User: The target is probable T4-type lysozyme 2 from Dictyostelium discoideum.

Target sequence: MVSSLKDMLKYDEGEKLEMYKDTEGNYTIGIGHLITKNKDKNEAIKILEGEIGHTVKLNSKKEPEISSSESESLFEKDKSVAINSIENSSTLSTIYNNLDSNRKMALANMVFQMGASNVSKFKKSLKLIEEKKWAEAAIELKNSTWNTQTPKRSNRVISVFETGTLKEYK

Starting nanobody, numbered sequentially along the chain: QWQLVESGGGLVQAGGSLRLSCTASGFTLSVYDMGWYRQTAGNEREWVAFISSGGNAGYADSVKGRFTISRDNAKNTVYLQMNSLKPEDTAVYYCATKATRPLAEDSWGQGTPVTVSS

This is the structural model for those sequences.
């Protein structure tokens, strides 16, 4: 059962301890952690080494690999960045602070995925969320490129706004 | 509003030194990993240096041993100490927050020009 933002994001992002390229060709590791948008693998490795504080080990496939504890550490930093960006947002901070804990996690999940700037552009949806018009907010959130491009993930997150429960997170 | 402002650029002779500063306003730097990048006319931005929120640093091969990145969270500032400058280091230097997600936007400064004369 999912009960934390970390578990929610692990469900949505997965976890991979080996460095990989995402669908845009960006170097990625852990729980959806972006290393760099730079396409140079050696630069990605050097950035990752700075992030984990030591030389990166290569696995048997000669791909950089991190431990589970390092993946957790990267995630906690990424979560802190997401929460900090909400708290520093004139658009999002008041809305976030007035939400129940489950809907706080849903908004933070969106910010983790897209960043506070992009989430702030959901003006109609955010107004409906602020007014606690959950069914209308769910409809408006589905009317988005976010929903079109990542429908399974976004429908899970929208269900939290609609119902106030994490029922779609098994 | 979030801003990053670089300063400290200028004209310097080869072999000289400069210290670049990047100061944040509207947000607290301490939770962010930060980078320095540089760009010459007609080319893509090139990564120069990285510093984690915990203070661990990484460098591009072209600058390793000559440049040092550091942070002072009390001053909300990241520095790039550039020693033994070469004409090849001539560029506009940018600081940036490192995005943690592919769809998140990096925050960039306006840049500070550095010219290294031979």
């Amino acid at each position: 059962m999912v009960s934390s933002l970390k578990d929610m994001l692990k469900y949505d992002e997965g976890e991979k301890l080996e460095m990989y390229k995402d669908t845009e060709g960006n170097y990625t590791i852990g729980i959806g952690h972006l290393i760099t948008k730079n396409k140079d693998k050696n630069e990605a490795i050097k950035i990752l080494e700075g992030e984990i504080g030591h030389t990166v080990k290569l696995n048997s496939k000669k791909e950089p690999e991190i431990s589970s504890s390092e993946s957790e550490s990267l995630f906690e930093k990424d979560k802190s960045v997401a929460i900090n960006s909400i708290e520093n947002s004139s658009t999002l901070s008041t809305i976030y602070n007035n939400l129940d804990s489950n809907r706080k996690m849903a908004l933070a999940n969106m910010v983790f995925q897209m960043g506070a700037s992009n989430v702030s552009k959901f003006k109609k949806s955010l107004k409906l969320i602020e007014e606690k018009k959950w069914a209308e907010a769910a409809i408006e959130l589905k009317n988005s490129t976010w929903n079109t491009q990542t429908p399974k993930r976004s429908n899970r997150v929208i269900s939290v706004f609609e119902t106030g429960t994490l029922k779609e997170y098994k | 509003q979030w801003q990053l402002v670089e300063s400290g650029g200028g004209l310097v002779q080869a072999g000289g030194s400069l210290r670049l500063s990047c100061t944040a306003s509207g947000f607290t730097l301490s939770v962010y990993d930060m980078g320095w990048y540089r760009q010459t006319a007609g080319n893509e931005r090139e990564w120069v240096a990285f510093i984690s929120s915990g203070g661990n640093a990484g460098y591009a091969d072209s600058v390793k041993g000559r440049f040092t990145i550091s942070r002072d969270n009390a001053k909300n500032t990241v520095y790039l100490q550039m020693n033994s400058l070469k004409p090849e280091d001539t560029a506009v230097y940018y600081c940036a927050t490192k995005a943690t997600r592919p769809l998140a936007e990096d925050s960039w400064g306006q840049g500070t020009p550095v010219t290294v004369s031979s």

Model: All structures and binding effects here are predicted by computation, not measured in a laboratory.

User: In the binder, Tyr32 of CDR1 touches target Val81 and hydrogen-bonds to Asn84. Lys98 of CDR3 forms a salt bridge with target Glu51, hydrogen-bonds to the Leu34 and Ile35 backbone, and rests against Ile47. Is Y32T+K98L likely to strengthen binding?

Model: No, it probably weakens it. Thr32 keeps only target Val81, and Leu98 has no lasting contact. Leucine cannot replace lysine's charge or hydrogen bonds, a plausible cause, though either mutation could contribute.

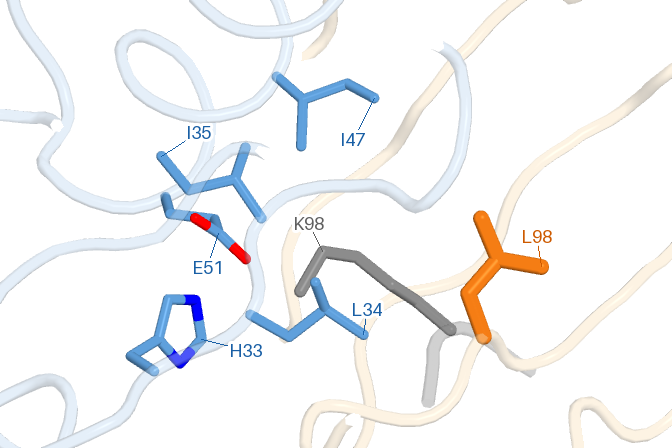
K98L, with the old side chain gray, the new one orange, and target Leu34, Ile35, Ile47 and Glu51 blue. Here and below, any dashes link polar atoms that lie close in one sampled model; the description keeps to bonds found in a majority of the models.

User: The backbone of CDR3's Pro102 hydrogen-bonds to target Lys37. Is the P102V mutant a stronger binder than the parent?

Model: No, it is predicted to be equivalent. The binder shifts, setting Val102 against target Val81 and Ala82. That hydrophobic gain may be offset by lost hydrogen bonds to target Lys37 and Leu34.

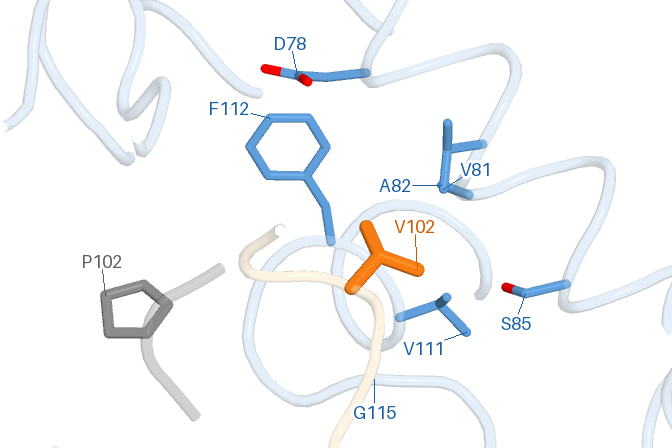
P102V near target Val81 and Ala82, with the old binder overlaid on the new pose.

User: CDR1's Phe27 grazes target Asn88. CDR3's Thr100 touches target Asp78 and Val81 and pairs backbones with Leu34. Is binding impaired by F27L+T100L?

Model: Yes, predicted binding is probably impaired. Leu27 makes no consistent contact, while Leu100 meets target Asp78, Ala82 and Phe112 but loses the Leu34 bond. The bulkier side chain may displace the loop, although the two mutations' effects cannot be separated.

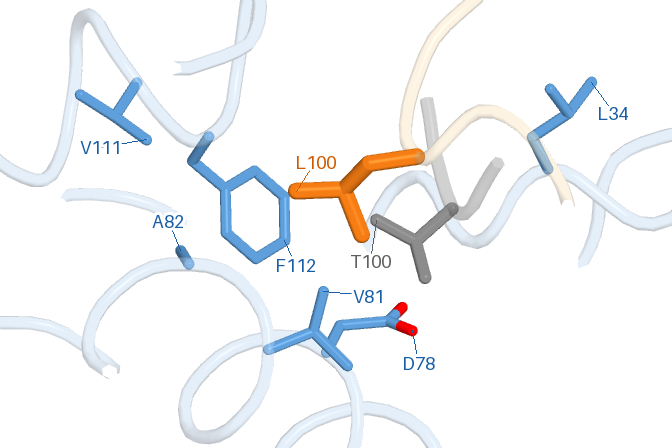
T100L among target Leu34, Asp78, Ala82 and Phe112.

User: CDR1's Asp33 forms a salt bridge with target Lys77, close to the like-charged Glu51, and binder Pro102 still bonds to target Lys37. Describe the change in predicted affinity resulting from D33E+P102I.

Model: Predicted affinity holds steady. Glu33 retains both the attraction and the repulsion. In a shifted pose, Ile102 nestles against target Asp78, Val81, Ala82 and Phe112 and pairs backbones with Ala116. Lost hydrogen bonds to target Leu34 and Asn84 may cancel those gains.

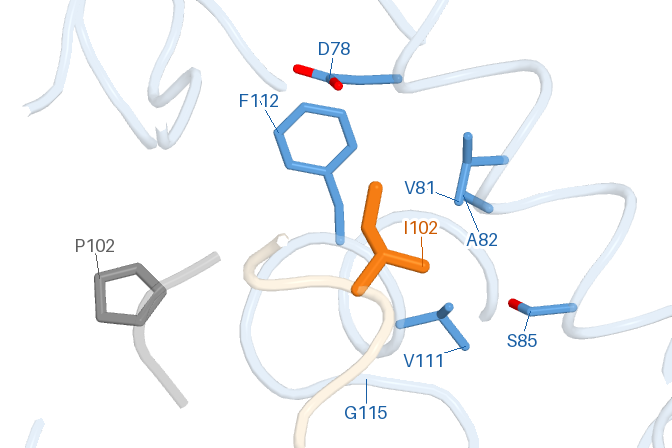
P102I near target Asp78, Val81, Ala82 and Phe112, with the old binder overlaid on the new pose.

User: CDR3's Ala104 hydrogen-bonds through its backbone to target Lys37. What would you expect A104M to do to binding strength, if anything?

Model: Probably strengthen it, and this mutant becomes the parent. Met104 keeps the bond and reaches target Gly115, though binder Tyr32 loses its hydrogen bond. The long, flexible side chain may help by covering more surface.

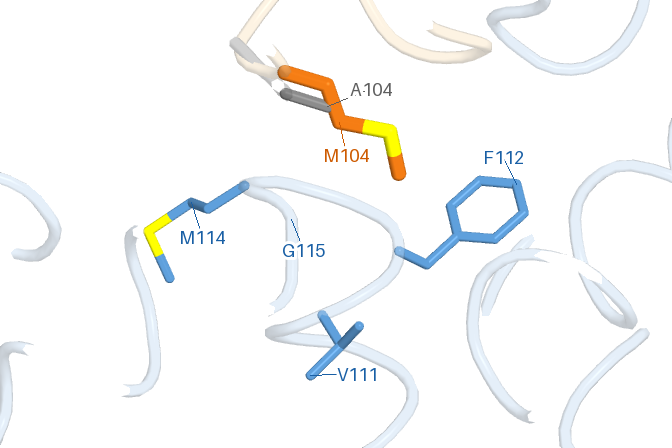
A104M beside target Val111, Phe112, Met114 and Gly115.

User: CDR2's Gly58 has no stable contact. CDR3's Leu103 touches target Gln113 and Met114, and its backbone bonds to Asn118. Is G58A+L103G likely to strengthen binding?

Model: Yes, likely, and both mutations join the parent. Ala58 leans on target Lys46, while Gly103 only brushes its neighbors. Binder Tyr32 regains its bond to target Asn84, and binder Met104 moves from target Gly115 to Ala82. The added methyl group, a freer loop, or both could be responsible.

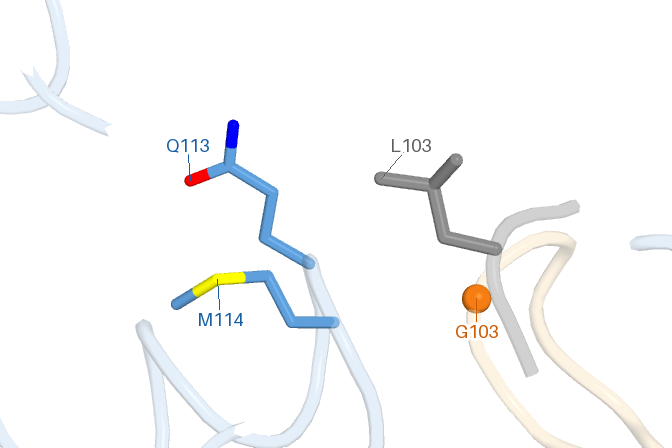
L103G next to target Gln113 and Met114.

User: CDR2's Phe50 lies against target Ile47, Gly50 and Glu51. Binder Thr100 touches target Asp78 and pairs with the Leu34 backbone. Is the F50Y+T100N mutant a stronger binder than the parent?

Model: No, it is modelled as equivalent. Tyr50 covers the same patch, and Asn100 keeps the backbone pairing while adding a hydrogen bond to target Asp78. Binder Pro102 loses its bond to target Lys37. Each replacement seems similar enough to do the old job.

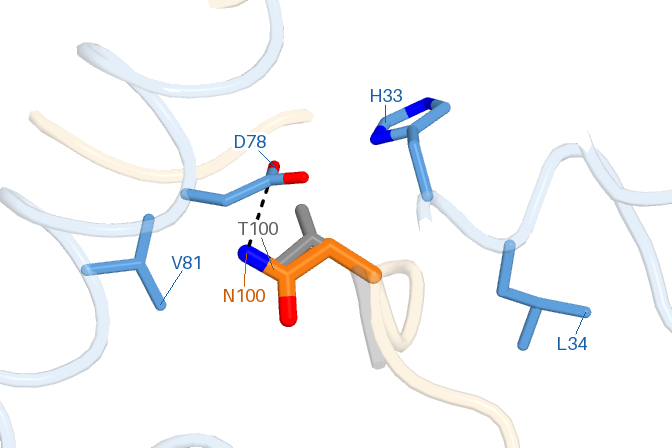
T100N among target His33, Leu34, Asp78 and Val81.

User: Is binding impaired by F50T, which removes the binder's ring from target Ile47, Gly50 and Glu51?

Model: Yes, it is predicted to be impaired. Thr50 scarcely reaches target Ile47. A short, polar side chain is probably unable to cover this stretch of helix.

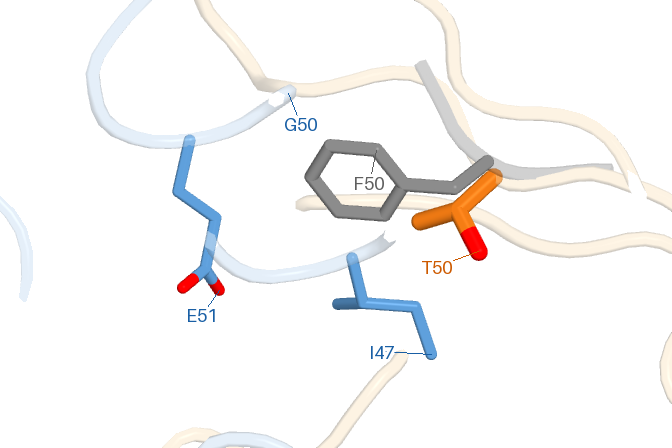
F50T facing target Ile47, Gly50 and Glu51.

User: Binder Gly103 skims target Gln113, Met114, Gly115 and Asn118. Describe the change in predicted affinity resulting from G103V.

Model: Predicted affinity holds steady. Val103 settles against target Met114, but binder Met104 loses its backbone bond to target Lys37, perhaps an even trade.

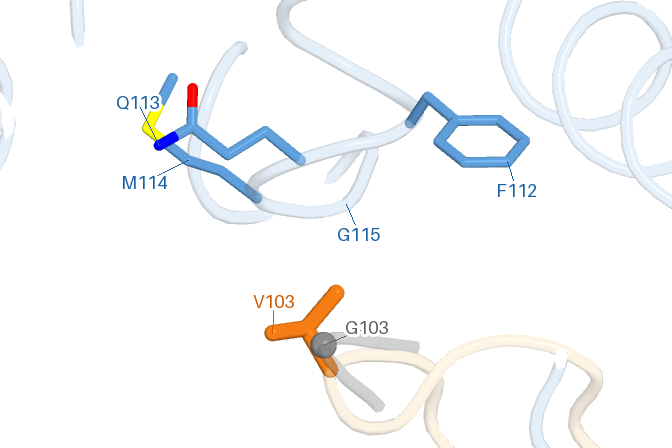
G103V beside target Phe112, Gln113, Met114 and Gly115.

User: What would you expect G103S, at that same lightly engaged glycine, to do to binding strength?

Model: Probably nothing. Ser103 hydrogen-bonds to the backbone of target Gln113 and touches Met114. The new bond may merely replace one to water, and the position appears indifferent among glycine, valine and serine.

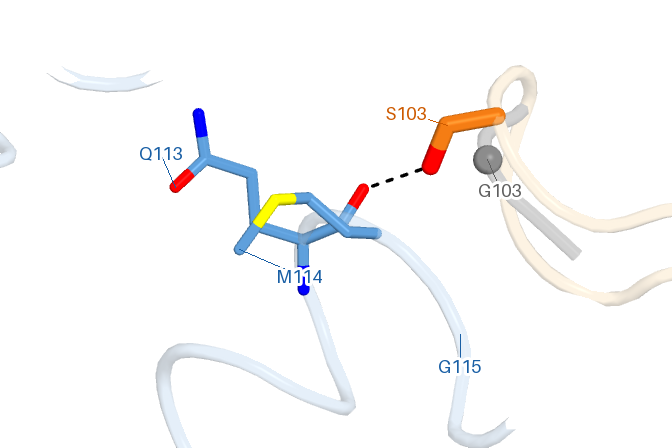
G103S beside target Gln113, Met114 and Gly115.

User: Back at binder Phe50, which covers target Ile47, Gly50 and Glu51, is F50L likely to strengthen binding?

Model: No, it is probably neutral. Leu50 retains only target Gly50, while binder Lys98 now also presses against target Glu51. Since leucine and tyrosine are tolerated and threonine is not, hydrophobic bulk seems to matter more than an aromatic ring.

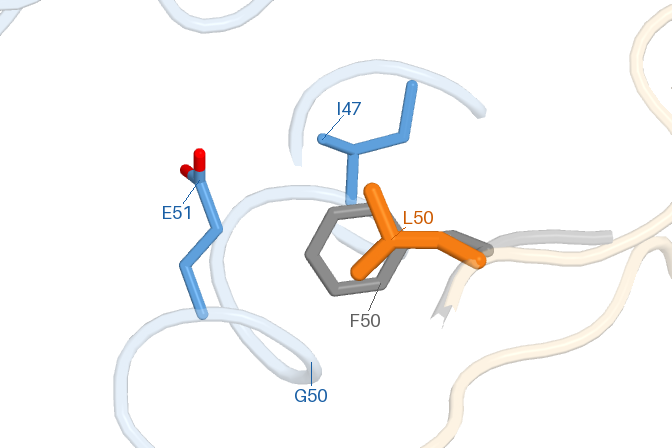
F50L facing target Ile47, Gly50 and Glu51.

User: Binder Tyr32 rests on target Val81 and Asn84, hydrogen-bonding to the latter. Is the Y32S mutant a stronger binder than the parent?

Model: No, it is predicted to be slightly weaker. Ser32 falls out of contact, presumably being too short. Its neighbors may soften the loss: binder Val31 picks up target Val81, and the backbone of binder Thr28 bonds to target Asn84.

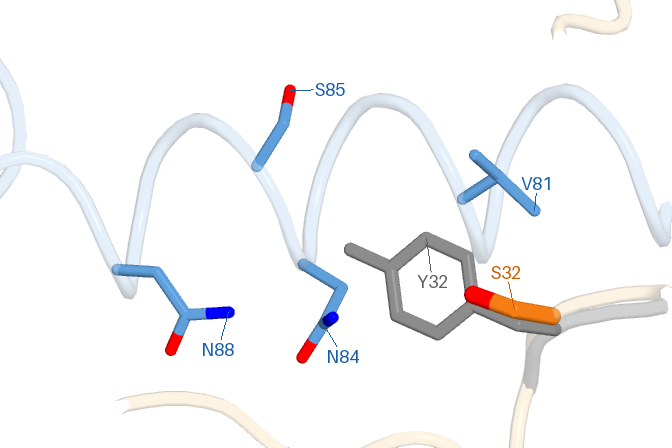
Y32S near target Val81, Asn84, Ser85 and Asn88.

User: Binder Lys98 still engages target Glu51, Ile47 and the backbone of Leu34 and Ile35. Is binding impaired by K98S?

Model: Yes, it is expected to be impaired. Ser98 holds none of those contacts. This mutation isolates the lysine, whose reach and positive charge probably let it satisfy an acidic side chain and backbone carbonyls at once.

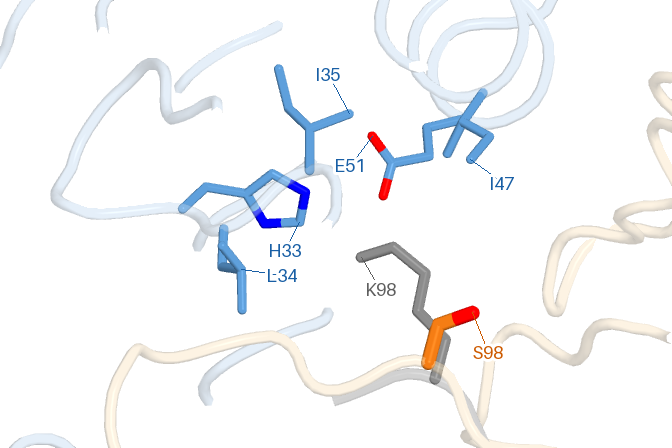
K98S among target Leu34, Ile35, Ile47 and Glu51.

User: Binder Met104 touches target Val81 and Ala82, with its backbone bonded to Lys37. Describe the change in predicted affinity resulting from M104G.

Model: Predicted affinity holds steady, so the parent keeps methionine. Gly104 retains only the backbone bond. A new bond between binder Gly103 and target Gln113 might compensate, but the contacts do not fully explain why methionine beats alanine earlier yet only matches glycine here.

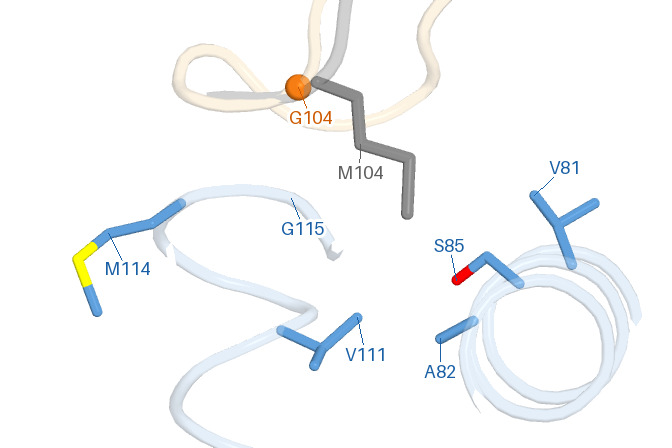
M104G near target Val81, Ala82, Val111 and Gly115.

User: Binder Pro102 has its backbone bond to target Lys37. What would you expect P102A to do to binding strength?

Model: Probably strengthen it slightly, making this the new parent. Ala102 only grazes target Asp22, Asn26, Leu34 and Lys37. However, binder Arg101 gains a salt bridge with target Asp78, and binder Ser53 a hydrogen bond to target Lys77. Alanine may relax the loop without the shift in pose seen in the valine and isoleucine mutants.

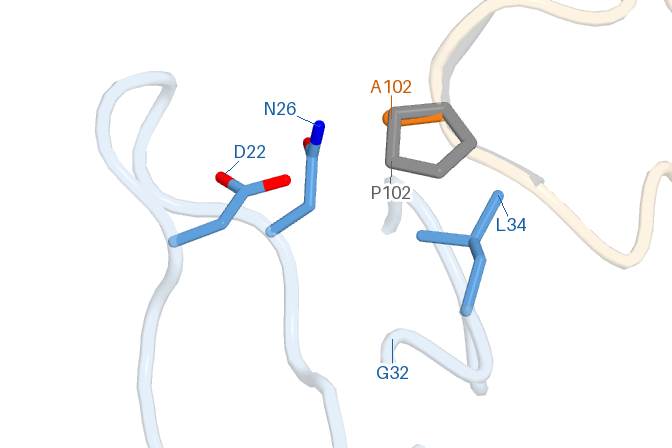
P102A near target Asp22, Asn26, Gly32 and Leu34.

User: Which design is best overall?

Model: The one carrying G58A+P102A+L103G+A104M. It is predicted to bind far better than the start, with a confidently modelled interface.

Final sequence: QWQLVESGGGLVQAGGSLRLSCTASGFTLSVYDMGWYRQTAGNEREWVAFISSGGNAAYADSVKGRFTISRDNAKNTVYLQMNSLKPEDTAVYYCATKATRAGMEDSWGQGTPVTVSS

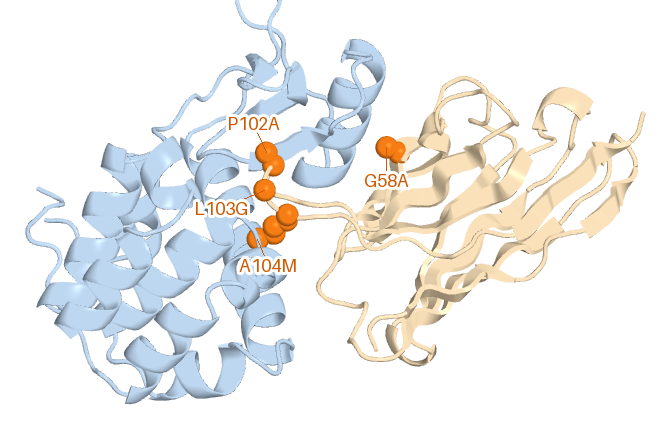
The whole final complex, with the target pale blue, the binder pale orange and the side chains that differ from the start as orange spheres.

User: What does this target want from a binder?

Model: The predictions favor lysine at binder position 98, linking target Glu51 to the Leu34 and Ile35 backbone, and a large, mostly hydrophobic residue at binder position 50, over the helix around target Gly50. More modestly, they favor binder Tyr32 against target Val81 and Asn84.

In the binder's CDR3, they lean toward threonine or asparagine at 100, keeping the backbone pairing with target Leu34, and alanine at 102. Position 103 accepts glycine, serine or valine, and methionine's benefit at 104 seems to depend on context. Binder Ala58 may help but is never tested alone.

Binder Arg101 bridges target Glu13 and Asp78, while framework Trp47 and Asp61 engage target Lys46. None is mutated, so their importance is inferred from contacts alone.

The predictions argue against short polar residues at binder positions 32, 50 and 98, and suggest little gain from extra hydrophobic contacts that cost CDR3 its backbone hydrogen bonds.